Side-chain changes in a minibinder against DNA polymerase III subunit chi

The starting design is a 92-residue minibinder with an acidic N-terminal stretch, and it has no reliably modelled position on its target, the chi subunit of DNA polymerase III from an unclassified betaproteobacterium. All structures and changes in binding described here come from computation, not experiment.

Target: MTRVDFYFNVSNQLSFACRLIRKVYYDSTINCWEPMLVFCSDKNKLNDFNELLYSFSSLDFLPHIEIGDQLEGKTPIILSQNPWIPVLPRRAKLLLNLDNKICQSFCSFDRVVELVGNMETEKLPAREKFVFYKNRGFEIHNHDIHGKA

Starting design: MEEEEEEEEEELLEEEEEDDDDKDEKLMRIVKKLVKRFLKFVKDLDKEDQEVLKQLLVRQIAKSFNLDPDELDQVKKMIKKFIKIKLEEREE

Each design adds changes to the best design so far and is compared with it.

Under L45I, predicted affinity for the target goes up sharply. The binder now adopts a defined pose, yet its Ile45, in a loop, makes no lasting contact with the target. The contacts do not explain the gain, although a beta-branched side chain may alter the loop's shape. The change is carried forward.

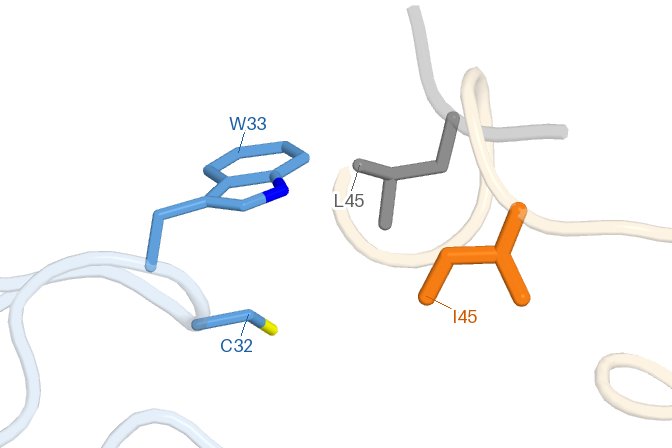
L45I near target Cys32 and Trp33, with the old side chain in gray, the new one in orange and target residues in blue. The close-ups each come from a single predicted structure, whose polar contacts are dashed; a bond that most other predictions lack is treated as absent in the text.

Bottom line on I30Q/L56Y: much poorer predicted binding. Binder Ile30, in helix 2, rests on target Leu59, and binder Leu56, in helix 3, lies against target Phe61 and Leu71. With both replaced, the model no longer places the binder reliably. Glutamine brings polarity to one nonpolar contact and tyrosine brings bulk to another, so either could be responsible. Neither is kept.

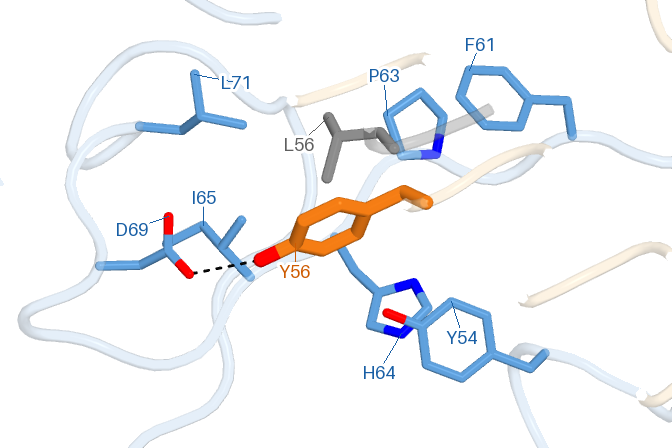
L56Y with surrounding target residues, including Tyr54, Phe61, Pro63 and Leu71.

Put simply, Q60L is predicted to make this binder stick to the target far less tightly. Binder Gln60, in helix 3, lies against target Tyr54 and Phe61 and hydrogen-bonds to the Tyr54 backbone. Leucine cannot form that bond, and the defined pose disappears. The position probably needs a polar tip to satisfy the target's main chain, and glutamine stays.

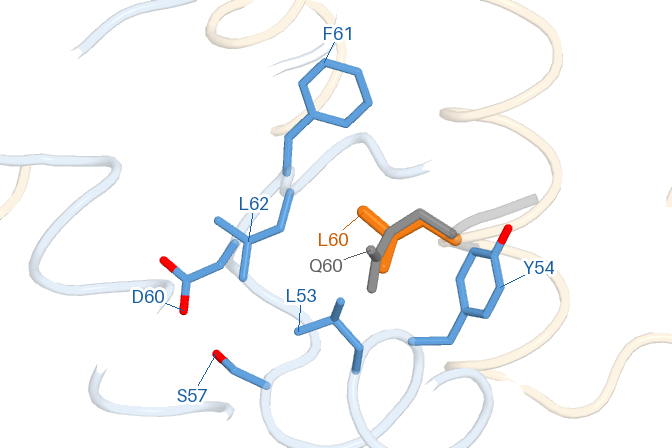
Q60L among target residues including Tyr54, Asp60, Phe61 and Leu62.

Under S64I/F65V, modelled affinity falls steeply. In helix 3, binder Ser64 hydrogen-bonds to the backbone of target Tyr54 and touches Ser58, whereas Ile64 keeps only the Ser58 contact. Neither phenylalanine nor valine at binder position 65 engages the target steadily. Binder Ile30 also leaves target Leu59, and binder Gln60 switches its backbone partner from Tyr54 to Asp60. The loss cannot be assigned to one change, and both are dropped.

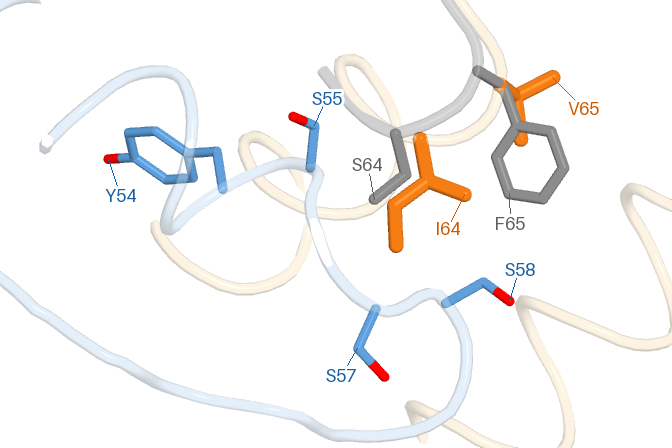
S64I/F65V near target Tyr54, Ser55, Ser57 and Ser58.

For R37F, the bottom line is much weaker computed binding. Binder Arg37, in helix 2, hydrogen-bonds to target Tyr26 and to the backbone of Leu59. Phenylalanine can make neither bond, and no dependable pose remains. The lost bonds may matter, or the rigid ring may crowd this part of the target. The change is discarded.

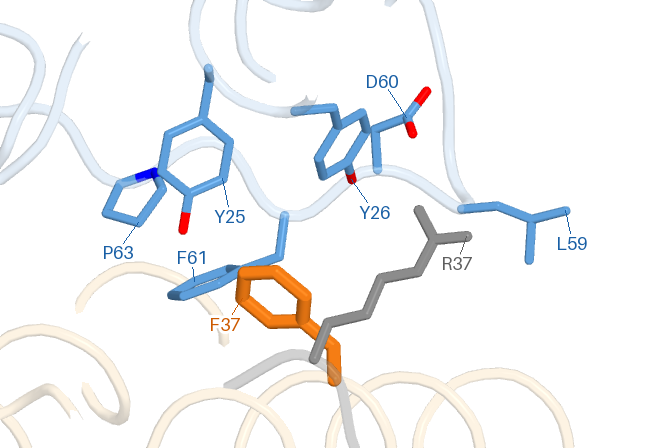
R37F, laid onto the earlier design's pose, near target Tyr25, Tyr26, Leu59 and Phe61.

In simple terms, R37G/I45F is expected to make the binder hold the target more tightly. Binder Gly37 gives up the arginine's hydrogen bonds and only grazes target Phe61, while binder Phe45 reaches target Cys32 and Lys74 from a position that had no stable contact. Binder Lys33 picks up target Leu59, binder Leu56 picks up Thr75, and binder Gln60 moves its hydrogen bond from the Tyr54 backbone to that of Asp60. The arginine's bonds are thus dispensable in this combination, which suggests that bulk was the problem with Phe37. The new ring at 45 and the space freed at 37 could each contribute. Both changes are carried forward.

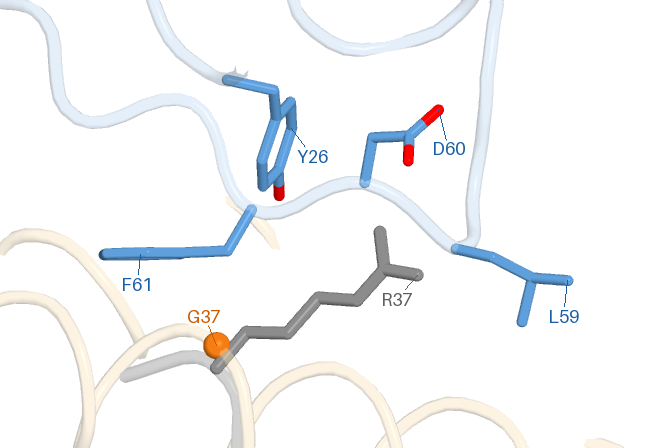
R37G beside target Tyr26, Leu59, Asp60 and Phe61.

With F41W/L56T, predicted affinity drops a long way. Binder Phe41, in helix 2, nestles among target Cys32, Phe61, Pro63 and Pro76, and binder Leu56 covers Phe61, Pro63, Leu71 and Thr75. The variant has no trustworthy pose. Tryptophan may be too large for this hydrophobic patch and threonine too short and polar, but their effects are not separated. Neither is retained.

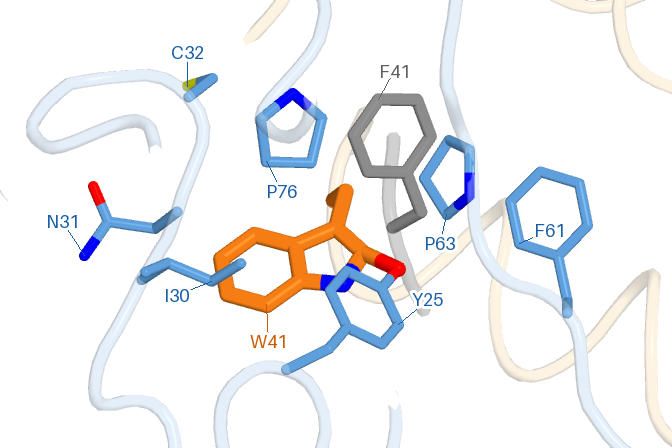
F41W amid target residues including Cys32, Phe61, Pro63 and Pro76.

Bottom line on L34M/L56Q: a large loss of predicted binding. In helix 2, binder Met34 keeps the leucine's contacts with target Asp60 and Phe61 but loses Leu59. Binder Gln56 abandons target Pro63, Leu71 and Thr75 and hydrogen-bonds to Tyr54 and the His64 backbone. The pose moves, pulling binder Phe41 off target Phe61 and binder Phe45 off Cys32. New polar contacts, including a salt bridge from binder Glu5 to target Arg3, apparently do not repay the lost hydrophobic packing. The pair is set aside.

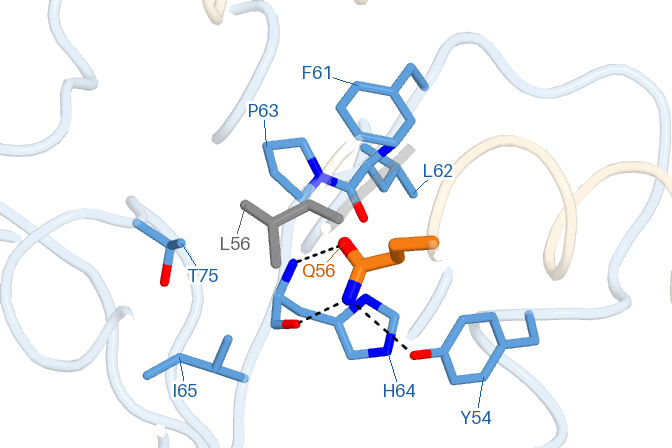
L56Q with target residues including Tyr54, Phe61, Pro63, His64 and Thr75.

Put simply, L34F/R59L leaves the modelled binder gripping the target much less tightly. Binder Phe34 keeps the leucine's partners and adds target Ser58, but binder Ile30 loses Ser58 and Leu59, as though the larger ring displaces it. In helix 3, binder Leu59 touches target Tyr54 in place of the salt bridge that Arg59 makes with target Asp69. Crowding, the missing charge pair or both could account for the result, and neither change is kept.

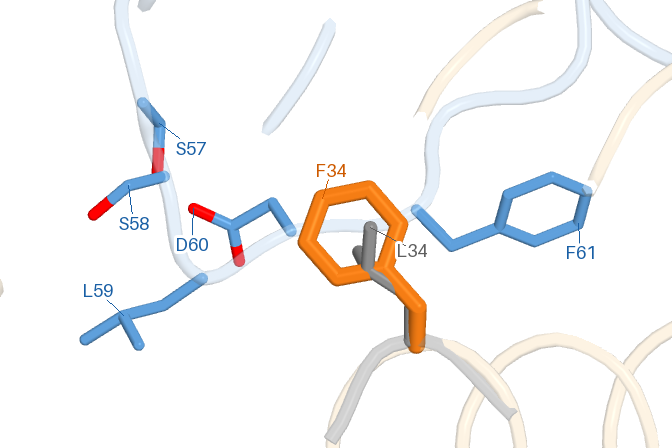
L34F next to target Ser57, Ser58, Leu59, Asp60 and Phe61.

Under F65N, computed affinity for the target goes up. Binder position 65, in helix 3, has no persistent target contact with either side chain, and neighbouring Ser64 even loses its hydrogen bond to the target's Tyr54 backbone. The contacts offer no explanation, so any benefit may arise within the binder. The change joins the best design so far.

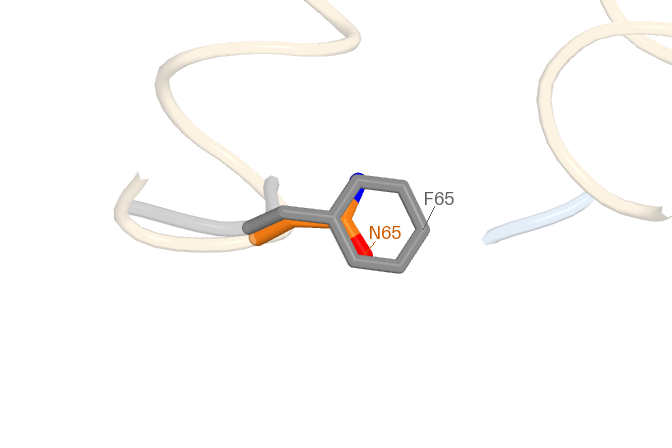
F65N, with no target residue close enough to be drawn.

The bottom line on E3D is that predicted binding is essentially unaffected. Binder position 3, in helix 1, stays clear of the target as either residue. Shortening an acidic side chain there preserves its charge and plausibly matters little. The best design so far keeps glutamate.

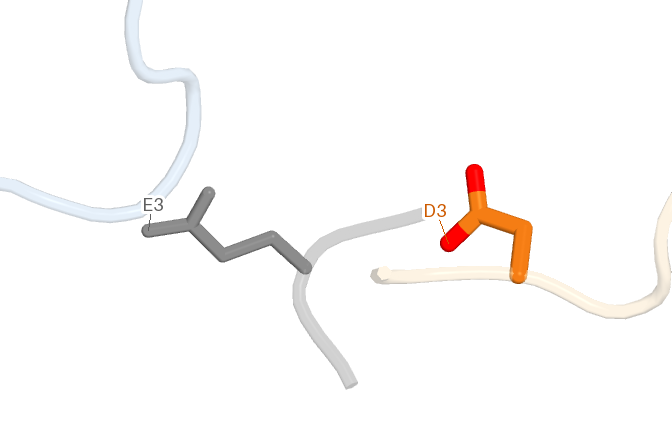
E3D, with the old binder laid onto the new pose and no target residue near enough to be drawn.

Simply put, I30N/L53M is predicted to make the binder stick less tightly. Binder Asn30 hydrogen-bonds to target Ser58 but loses the isoleucine's contact with Leu59. In helix 3, binder Met53 keeps the leucine's contact with target Leu71 and adds Lys74. Meanwhile binder Leu56 slips off target Phe61 and Pro63, and binder Gln55 loses its hydrogen bond to Gln70. The lost packing seems to outweigh the additions, and both changes are dropped.

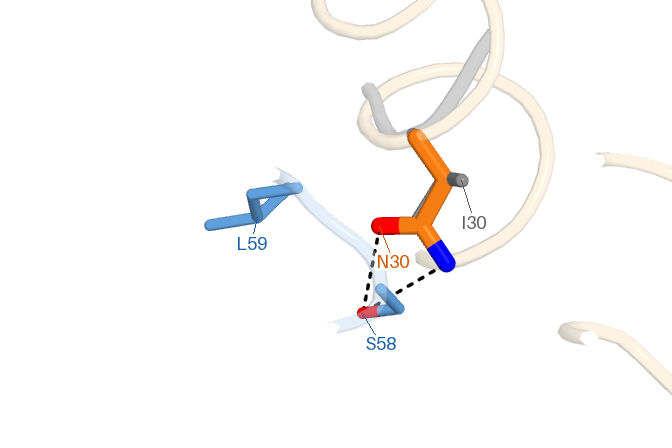
I30N beside target Ser58 and Leu59.

Under K33Y/Q55N, expected affinity goes down. In helix 2, binder Tyr33 leans on target Leu59 as the lysine does. In helix 3, binder Asn55 merely brushes target Gln70 and Leu71, probably being too short to keep the glutamine's hydrogen bond to Gln70. Binder Leu56 also loses target Pro63, and binder Gln60 trades its bonds to the Asp60 and Leu62 backbone for one to Tyr54. Neither change is isolated, and neither is kept.

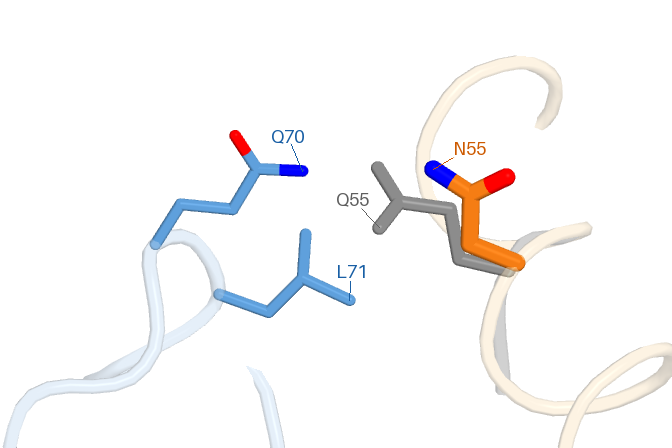
Q55N near target Gln70 and Leu71.

Bottom line on L56Q alone: far poorer modelled binding. Binder Gln56 again hydrogen-bonds to target Tyr54 and the His64 backbone, giving up the leucine's hold on Phe61, Pro63, Leu71 and Thr75. The binder repositions, and its Phe45 again leaves target Cys32. This change therefore suffices for a large loss without L34M, probably because an amide seeks polar partners away from the hydrophobic patch. Leucine stays.

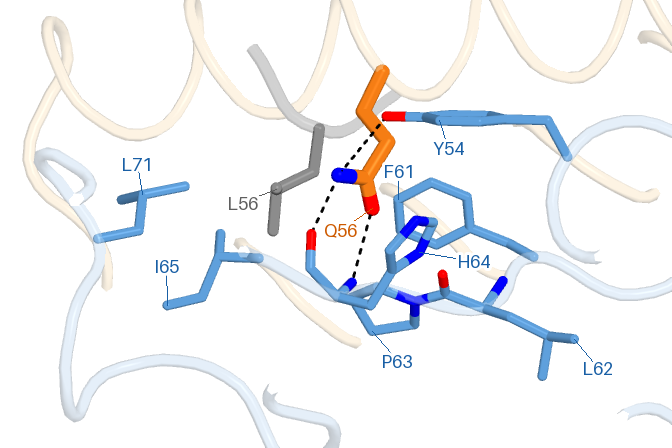
L56Q with nearby target residues including Tyr54, Phe61, Pro63, His64 and Leu71.

Put simply, I30N by itself loosens the binder's predicted hold on the target. Binder Asn30 only skims target Ser58 and Leu59, where isoleucine sits firmly. A new salt bridge from binder Lys63 to target Glu51 does not appear to compensate. Together with the earlier designs that change position 30, this suggests that the site prefers a nonpolar side chain. Isoleucine is retained.

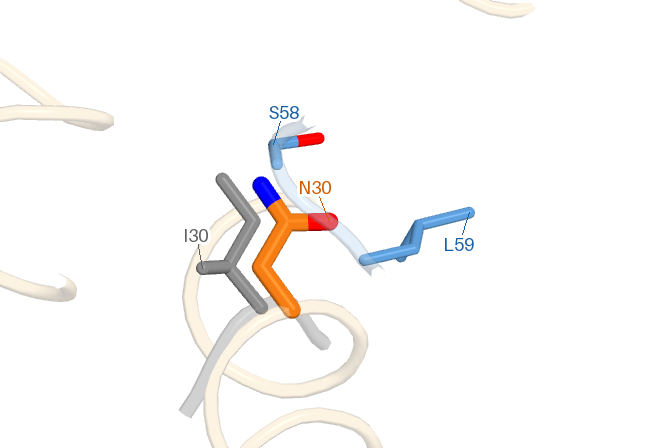
I30N alongside target Ser58 and Leu59.

Under D19K, predicted affinity holds about steady. Binder position 19 lies in a loop and makes no sustained target contact as aspartate or lysine, which may be why reversing its charge matters so little. The change is not adopted.

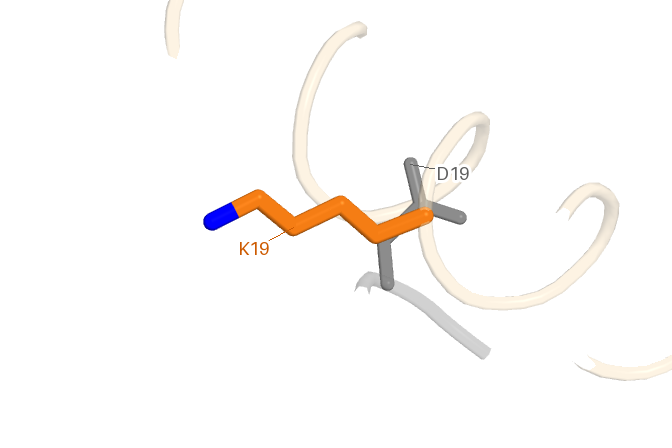
D19K, with no target residue close enough to be shown.

The best design overall carries R37G, L45F (reached through isoleucine) and F65N. It has a confidently modelled interface and is predicted to bind far better than the starting design.

Final design: MEEEEEEEEEELLEEEEEDDDDKDEKLMRIVKKLVKGFLKFVKDFDKEDQEVLKQLLVRQIAKSNNLDPDELDQVKKMIKKFIKIKLEEREE

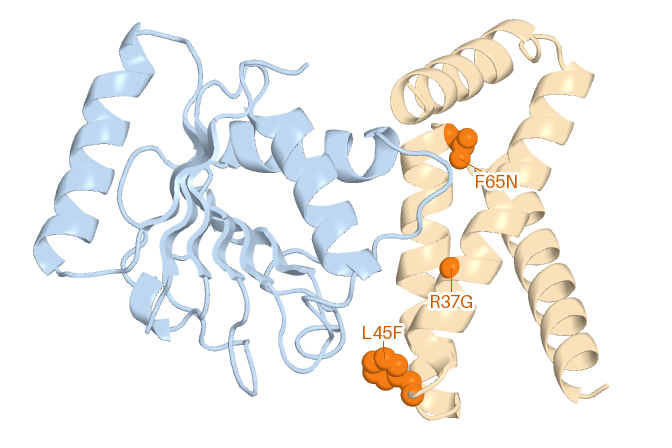
The whole final complex, with the target in pale blue, the binder in pale orange and the side chains that differ from the start as orange spheres.

For this target, the predictions favor hydrophobic side chains from binder helices 2 and 3 gathered around target Phe61 and Pro63. Binder Leu56 has the clearest support, with Leu34, Phe38, Phe41 and Leu57 also meeting Phe61. Binder Ile30 covers target Leu59 on one flank, and binder Leu53 covers Leu71 on the other. An aromatic ring at binder position 45, reaching target Cys32 and Lys74, is favored together with glycine at 37.

Around this core, the predictions favor binder Gln60, whose amide bonds to the target backbone at Asp60 and Leu62. Binder Gln55, Arg59 and Asp49 pair with target Gln70, Asp69 and Lys74 respectively, although their separate contributions are untested. Asparagine is preferred to phenylalanine at binder position 65, for reasons the contacts leave open. The changes to avoid are polar side chains at binder positions 30 and 56, leucine at 60 and a bulky ring at 37. Larger rings at 34 and 41 also fare poorly, though only tested alongside other changes.